Researcher: A cysteine lies in the helical patch where this nanobody meets its target, a hemerythrin domain-containing protein from Nannocystis.

The target is: MASIVDHLREEHERLRHSVRCLYSIAAGVDPQQQFYQLLCQYTAYARAEERILYSYMLHVRHLRERAVQGLEEHEQLDALFCRAEQTPCGCARWNATVRQLCERMSRHLREEERSLFELARTALTGQEAAGLGICFVAERTRVYRDLVHLKETTGPNPR

The starting nanobody is: QVQLQESGGGLVQPGGSLRLSCAASGSTSSIIWMGWYRQVPGKERELVATILILDVTIFADSARGRFTISRGNAKNTVYLQMNNLKPEDTAVYYCWSIESRYKLVDTWGQGTQVTVSS

Structure prediction before any mutation:
């Protein structure tokens, strides 16, 4: 049975793929659509990770500090996404913000893989880790669906 | 705003059983976790048991095997069934919840005393 760490690894790989697509800015690639895809994937991931894993860790003394660090890293990423949304797509400022966002995202993912995953693995029984994994997938799916539904009902952002 | 109301505490002999209940009211649709913590005077509150969405449960080592946690038909009520109680289970038991609305916001009940007399 897949654990929450297994699901987070899978999500990290999907996020890395989206970061690579956006960061390369290849000819013929729609940067606005790639940015929106990353925003939805990240938001669903971050909210689910906070709600399912970090919330548990905040209530376990030796895990609390790592959860606080993760929440702070998510706040920084949230702010970069917000700043990019407020900037015309494709301009020099937007490109710089997206580069910073992608670099910060990549660092965040690496830090979790090096520290958070081992702490979670040692703190949870196999059954607990599998149960949290199911909850993480459910919450991420719910948040992602709501984000995409909202976009479908309101249409693309105006130019 | 979520509000939590505990009931079911009391005095019980060692080896006995007790069932705690916690009813949530108010803006309950965003609750992710509900559960029970306990506190012995002079010590930090410690987790006893929690129940997450899809009825996934986590127990402290001291509770595993002896306690069960379940959700009522209305979903806004959580029960802690405590069996084979021991004197070291004596504490104030707090209902607790976490919501997903904004940043993680936790809410605590007023507490209910459980006393296991030797």
């Amino acid at each position: 049975m897949a654990s929450i760490v297994d699901h987070l690894r899978e999500e990290h790989e999907r996020l890395r793929h989206s970061v690579r697509c956006l960061y390369s800015i290849a000819a013929g690639v729609d940067p606005q659509q790639q940015f929106y895809q990353l925003l939805c994937q990240y938001t669903a991931y971050a909210r689910a990770e906070e709600r399912i894993l970090y919330s548990y860790m905040l209530h376990v003394r030796h895990l609390r500090e790592r959860a606080v660090q993760g929440l702070e890293e998510h706040e920084q990423l949230d702010a970069l996404f917000c700043r990019a949304e407020q900037t015309p797509c494709g301009c020099a400022r937007w490109n710089a913000t997206v580069r910073q966002l992608c670099e910060r995202m990549s660092r965040h993912l690496r830090e979790e893989e090096r520290s958070l995953f081992e702490l979670a693995r040692t703190a949870l029984t196999g059954q607990e880790a599998a149960g949290l994994g199911i909850c993480f997938v459910a919450e991420r799916t719910r948040v992602y669906r709501d984000l995409v539904h909202l976009k479908e009902t309101t249409g693309p952002n105006p130019r | 705003q979520v509000q939590l109301q505990e009931s079911g505490g009391g005095l019980v002999q060692p080896g006995g059983s007790l069932r705690l209940s916690c009813a949530a009211s108010g803006s309950t649709s965003s609750i992710i976790w509900m559960g029970w913590y306990r506190q012995v005077p002079g010590k930090e509150r410690e987790l006893v048991a929690t129940i997450l969405i899809l009825d996934v449960t986590i127990f402290a080592d001291s509770a595993r095997g002896r306690f069960t946690i379940s959700r009522g038909n209305a979903k806004n009520t959580v029960y802690l069934q405590m069996n084979n109680l021991k004197p070291e289970d004596t504490a104030v038991y707090y209902c607790w919840s976490i919501e997903s609305r904004y940043k993680l916001v936790d809410t605590w009940g007023q507490g209910t005393q459980v006393t296991v007399s030797s």

How do they fit together?

Modeller: The structures and outcomes here are all computed, so stronger and weaker refer to predictions, not measured affinities. Numbering runs sequentially along each chain, with no antibody scheme.

The binder's CDR2 loop gathers around that cysteine, target Cys135. CDR1 and CDR3 meet target Arg51 and Ser55, while binder Tyr37 and Trp96 rest against target His59. Every change is made to the best nanobody so far, the parent.

Researcher: Does Ile58→Pro + Lys103→Tyr strengthen or weaken the complex?

Modeller: It weakens the predicted complex greatly. In the parent, CDR2's Ile58 lies against target Tyr56, Glu128 and Leu132, while CDR3's Lys103 has no steady partner. The variant has no reliable pose. Proline may distort the strand and give up that packing, but neither change is isolated.

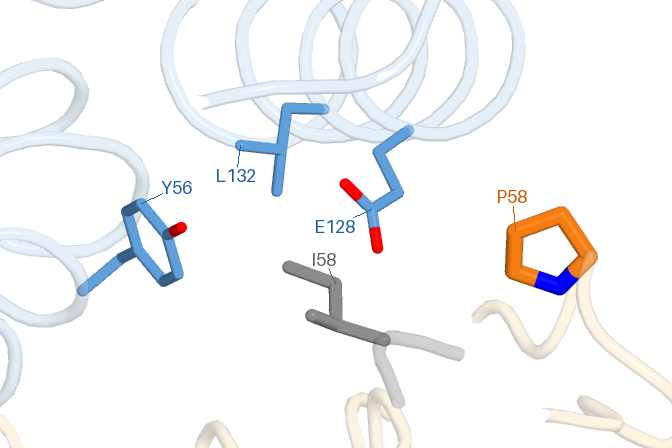
Ile58→Pro, laid onto the parent's pose, with the old side chain gray, the new one orange, and target Tyr56, Glu128 and Leu132 blue. Dashes in these pictures mark polar contacts in a single prediction; only those that persist from model to model count as bonds in the text.

Researcher: Which better describes Ile32→Val: a stronger binder than the parent, or a weaker one?

Modeller: Neither; it is predicted to bind equivalently. This CDR1 residue leans on target Arg51 either way, so the extra carbon seems dispensable. Binder Ser100 gains a hydrogen bond to that arginine, but the parent stays.

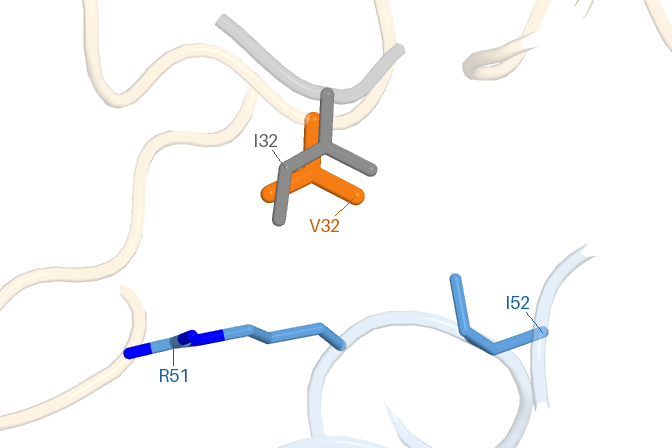
Ile32→Val beside target Arg51 and Ile52.

Researcher: Is Lys103→Arg predicted to bind more strongly?

Modeller: No, it appears comparable and is not kept. Both side chains are positive, and neither holds a steady contact from this CDR3 position. Binder Asp106 settles against target His59 without evident benefit.

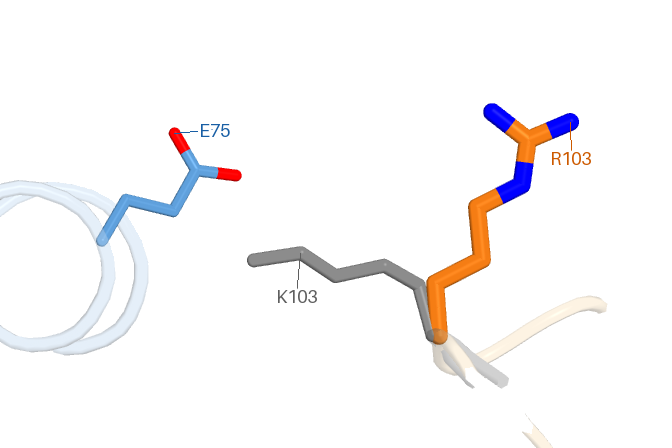
Lys103→Arg with target Glu75.

Researcher: True or false: Ser100→Asp + Asp106→Asn would outperform the parent.

Modeller: False, the two are predicted to tie, and the parent stays. In CDR3, Ser100 rests on target Arg51 and makes a backbone hydrogen bond to it, whereas aspartate only grazes it. Binder Asn106 turns a faint contact with target His59 into a hydrogen bond. The loss and gain may cancel.

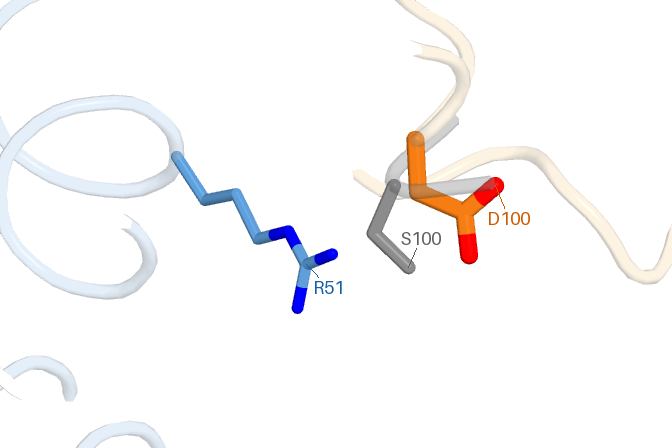
Ser100→Asp beside target Arg51.

Researcher: Does binding survive Ile32→Leu + Leu52→Phe intact?

Modeller: No, predicted binding weakens. The parent's Ile32 meets target Arg51, and its Leu52, in CDR2, fits against target Ile52 and Cys135. The variant cannot be placed with confidence. A rigid ring may be too bulky there, though the paired changes leave that uncertain.

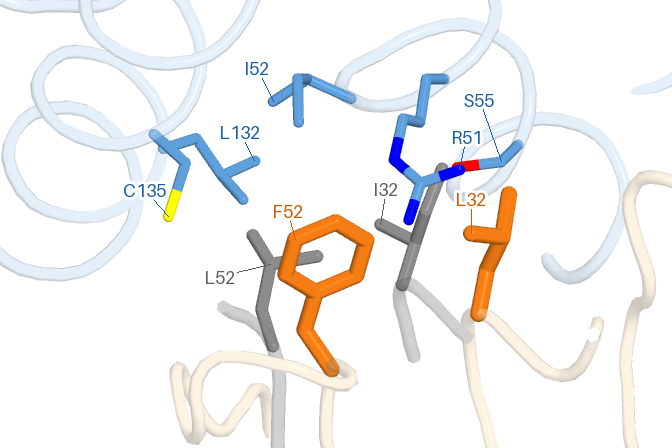
Ile32→Leu + Leu52→Phe among target Arg51, Ile52, Leu132 and Cys135.

Researcher: How does Ile53→Arg + Ile58→Val + Ser100→Arg look for binding?

Modeller: Very poor; modelled binding deteriorates sharply, leaving no dependable pose. The parent has Ile53 on target Cys135, Ile58 on the patch around target Tyr56, and Ser100 on target Arg51. Added positive charge near that arginine could be repulsive, and valine offers less packing surface, but their effects cannot be separated.

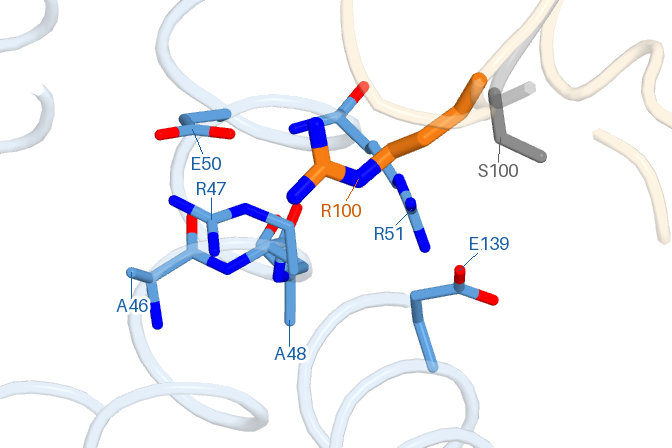
Ser100→Arg, laid onto the parent's pose, near target Arg47, Glu50, Arg51 and Glu139.

Researcher: Does Ile98→Val strengthen or weaken the complex?

Modeller: It strengthens the predicted complex, and this design becomes the parent. In CDR3, Ile98 presses on target Ser55, which valine hardly reaches. Binder Trp108 now meets target His59, and framework Glu44 switches its salt bridge from target Arg61 to target Arg64. The smaller side chain may let neighbouring surfaces settle better.

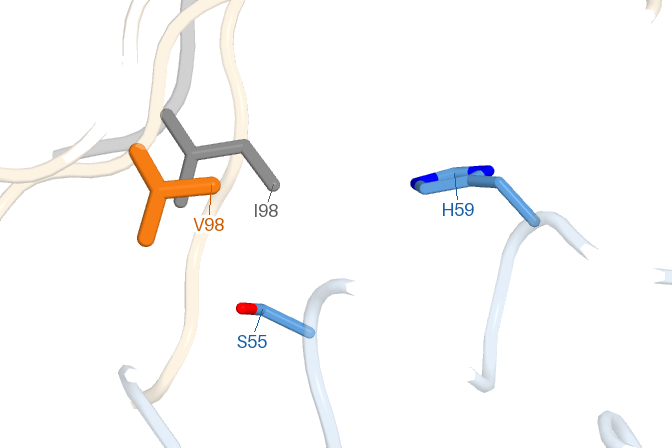
Ile98→Val beside target Ser55 and His59.

Researcher: Is Leu54→Tyr a stronger binder than the parent, or a weaker one?

Modeller: A weaker one, by prediction. CDR2's Leu54 merely brushes target Ile134, while tyrosine lies on target Cys135 and hydrogen-bonds to target Glu139. However, binder Leu52 loses target Leu132, and binder Ile53 loses the cysteine. In this version of the loop, the ring seems to gain contacts at its neighbours' expense.

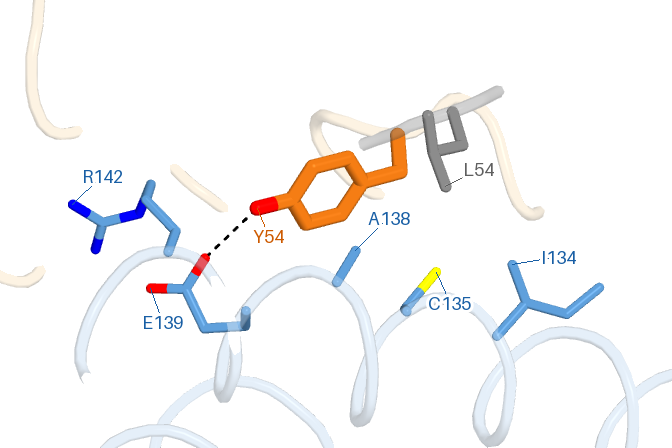
Leu54→Tyr near target Ile134, Cys135 and Glu139.

Researcher: Is Val56→Gln + Arg101→Trp + Asp106→Tyr predicted to bind more strongly?

Modeller: No, it is predicted to bind far more weakly. The parent's Val56, in CDR2, sits on target Gly131 and Cys135. In CDR3, Arg101 makes a backbone hydrogen bond to target Arg51, and Asp106 hydrogen-bonds to target His59. All the replacements are bulkier, but without a trustworthy pose, crowding is only a guess.

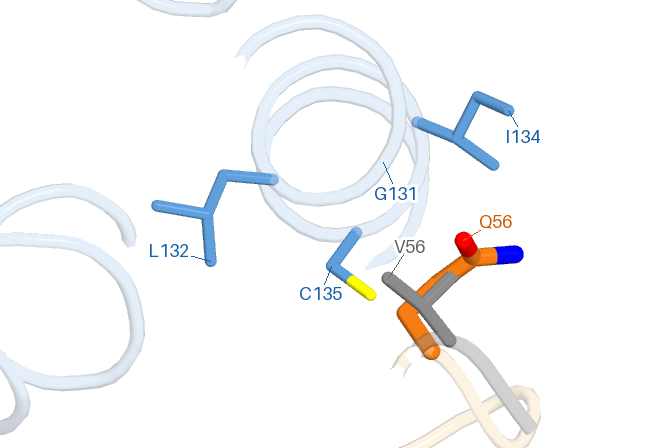
Val56→Gln near target Gly131, Leu132 and Cys135.

Researcher: True or false: Asp106→Lys would outperform the parent.

Modeller: False, it is expected to underperform by a wide margin. The short acid that hydrogen-bonds to target His59 becomes a long, positive side chain, and no clear binding arrangement emerges. With target Arg64 nearby, charge repulsion is a plausible cause.

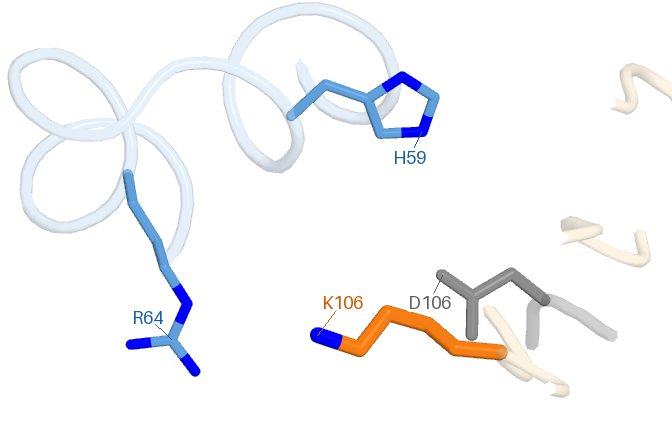
Asp106→Lys with target His59 and Arg64.

Researcher: Does binding survive Val56→Ile intact?

Modeller: No, computed binding weakens. Isoleucine keeps valine's contacts with target Gly131 and Cys135, but binder Leu52 comes away from target Ile52. Glycine lets a partner approach the helix closely, so even one added carbon may push the loop outward.

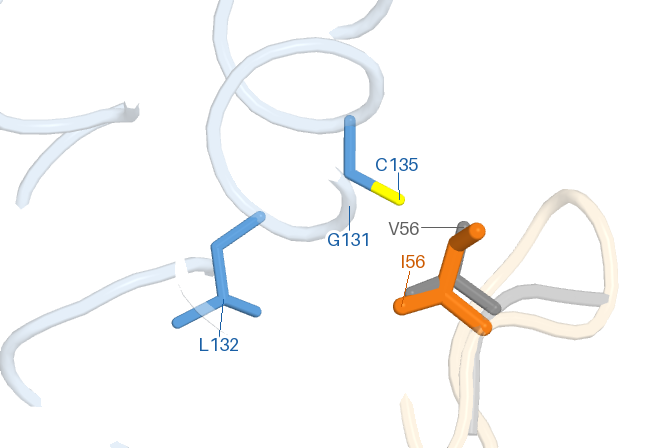
Val56→Ile against target Gly131, Leu132 and Cys135.

Researcher: How does Ile32→Asp + Leu52→Trp + Val56→Gln look for binding?

Modeller: Very poor; predicted binding falls steeply. The parent's Ile32 touches target Arg51, its Leu52 nestles among target Ile52, Leu132 and Cys135, and its Val56 covers target Gly131. The variant's placement is unresolved. Extra bulk and polarity probably suit the nonpolar patch under CDR2 badly, though no single change can be blamed.

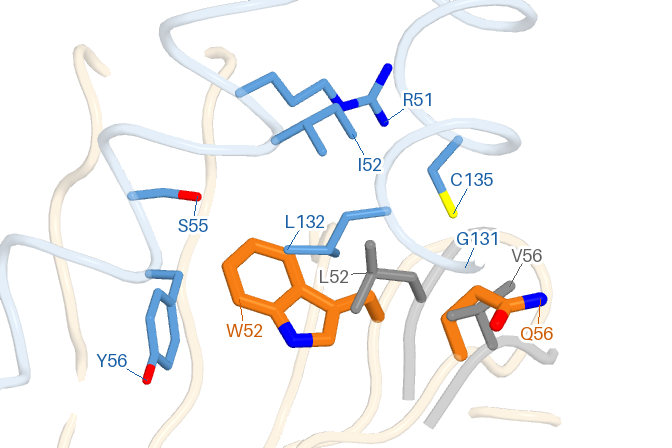
Leu52→Trp + Val56→Gln among target Ile52, Gly131, Leu132 and Cys135.

Researcher: Does Ile32→Asp + Trp96→Asn + Arg101→Gln strengthen or weaken the complex?

Modeller: It weakens the modelled complex. Binder Asp32 stays against target Arg51 and adds a salt bridge. But in CDR3, Asn96 scarcely reaches target His59, where tryptophan offers a broad face, and Gln101 loses the backbone hydrogen bond to target Arg51. Binder Trp33 and Leu52 also leave target Leu132. These losses seem to outweigh the new bridge.

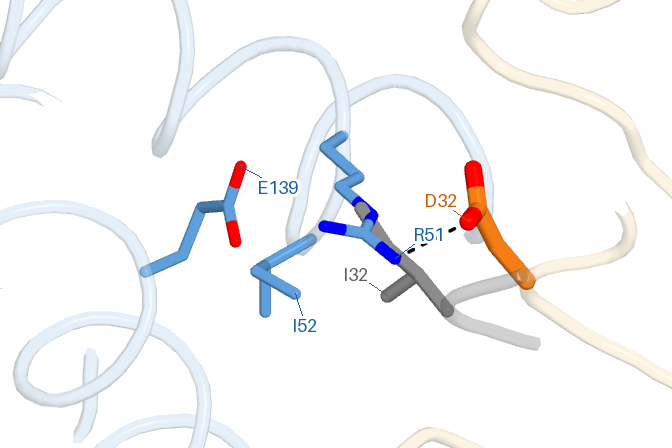
Ile32→Asp near target Arg51, Ile52 and Glu139.

Researcher: Which better describes Ile32→Leu + Ile53→Phe: stronger than the parent, or weaker?

Modeller: Much stronger in the prediction, and both changes carry forward. Binder Leu32 keeps target Arg51 and reaches Glu139, while binder Phe53 extends from target Cys135 to Ala138. Binder Leu54 joins in on the cysteine, and binder Ser100 gains hydrogen bonds to target Arg51 and Glu139. Broader coverage of the helix may explain the gain, which belongs to the pair.

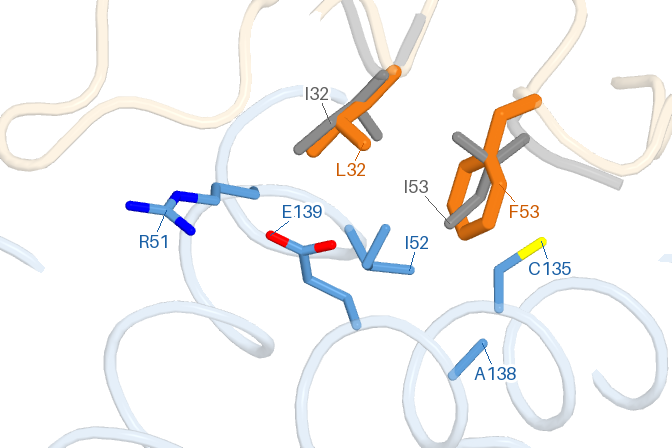
Ile32→Leu + Ile53→Phe with target Arg51, Cys135, Ala138 and Glu139.

Researcher: Is Met34→Ile + Leu54→Tyr predicted to bind more strongly?

Modeller: No, predicted binding is far weaker. Binder position 54 moves from target Cys135 to Ala138 and Glu139, hydrogen-bonding to the latter. Meanwhile, binder Leu32 loses target Glu139, binder Phe53 loses target Ala138, and binder Ser100 loses its hydrogen bond to target Arg51. CDR1's position 34 has no steady target contact in either form, so any effect there is probably indirect.

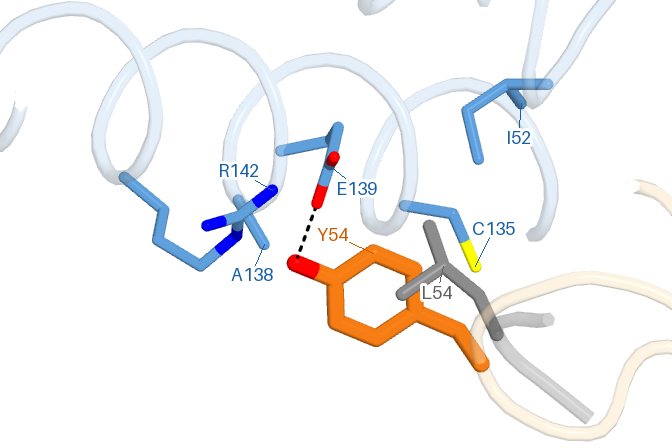
Leu54→Tyr, with the parent laid onto the new pose, near target Cys135, Ala138 and Glu139.

Researcher: True or false: Leu52→Asn + Leu54→Tyr + Ser100→Asp would outperform the parent.

Modeller: True, it is predicted to outperform it, and it becomes the parent. Binder Asn52 largely gives up leucine's contacts with target Leu132 and Cys135. Binder Tyr54 spreads beyond the cysteine to target Ile52, Ala138 and Glu139, hydrogen-bonding to that glutamate. Binder Asp100 trades serine's hydrogen bonds for a salt bridge with target Arg51. Asparagine may make room for the ring, but no design isolates that effect.

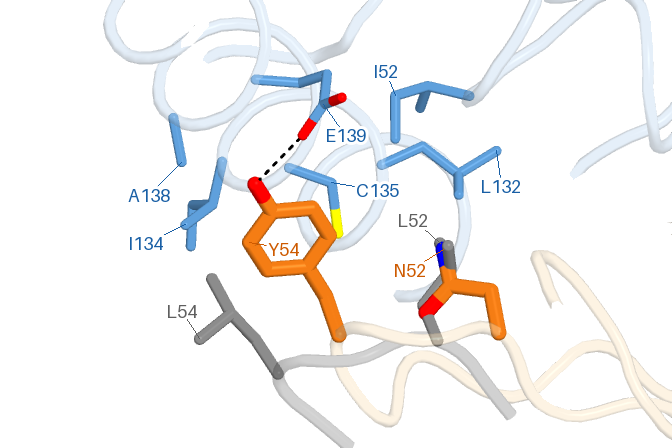
Leu52→Asn + Leu54→Tyr among target Ile52, Leu132, Cys135, Ala138 and Glu139.

Researcher: Does binding survive Phe53→Met intact?

Modeller: Yes, predicted binding is about the same, and the parent stays. Its Phe53 now rests on target Ile52 and Glu139, which methionine only skims, and binder Ile58 loses target Leu124. The contacts do not explain why this costs so little.

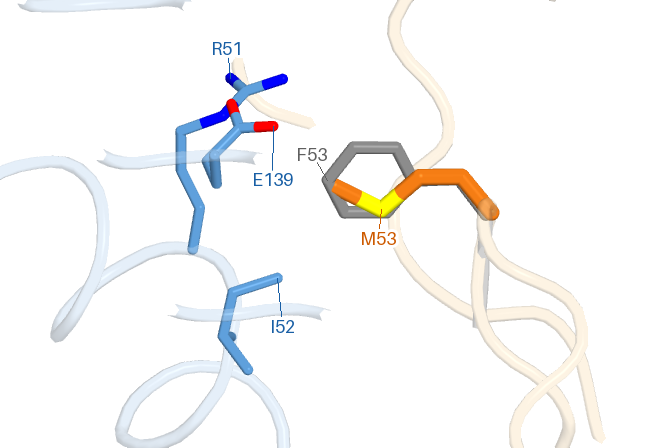
Phe53→Met near target Arg51, Ile52 and Glu139.

Researcher: Which design is best overall?

Modeller: The one carrying Ile32→Leu + Leu52→Asn + Ile53→Phe + Leu54→Tyr + Ile98→Val + Ser100→Asp. It is predicted to bind far better than the starting nanobody, with a confidently modelled interface.

Its sequence is: QVQLQESGGGLVQPGGSLRLSCAASGSTSSILWMGWYRQVPGKERELVATINFYDVTIFADSARGRFTISRGNAKNTVYLQMNNLKPEDTAVYYCWSVEDRYKLVDTWGQGTQVTVSS

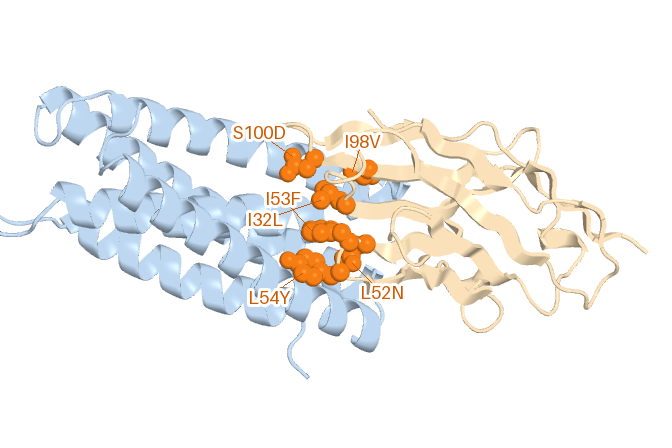
The whole final complex, with the target pale blue, the binder pale orange, and side chains that differ from the start as orange spheres.

Researcher: What does this target want from a binder?

Modeller: The predictions favor close, mostly nonpolar coverage around target Cys135. That means a compact binder Val56 against target Gly131, and phenylalanine or methionine at binder position 53. Tyrosine at 54 adds a hydrogen bond to target Glu139, but is favored only in the design that also brings binder Asn52 and Asp100.

At target Arg51, the favored arrangement pairs an aliphatic side chain at binder position 32 with that aspartate's salt bridge. Around target His59, it uses the binder's aromatic Tyr37 and Trp96, small Val98 and short, polar Asp106. Binder Trp33 and Ile58 cover target Tyr56, and framework salt bridges reach target Arg61 and Glu128, though their contributions are not isolated.

The predictions disfavor lysine at binder position 106 and extra bulk at 56. Designs with large rings at 52, proline at 58, or arginines at 53 and 100 also fare poorly, though always alongside other changes. A new hydrogen bond or salt bridge needs weighing against the packing that its neighbours lose.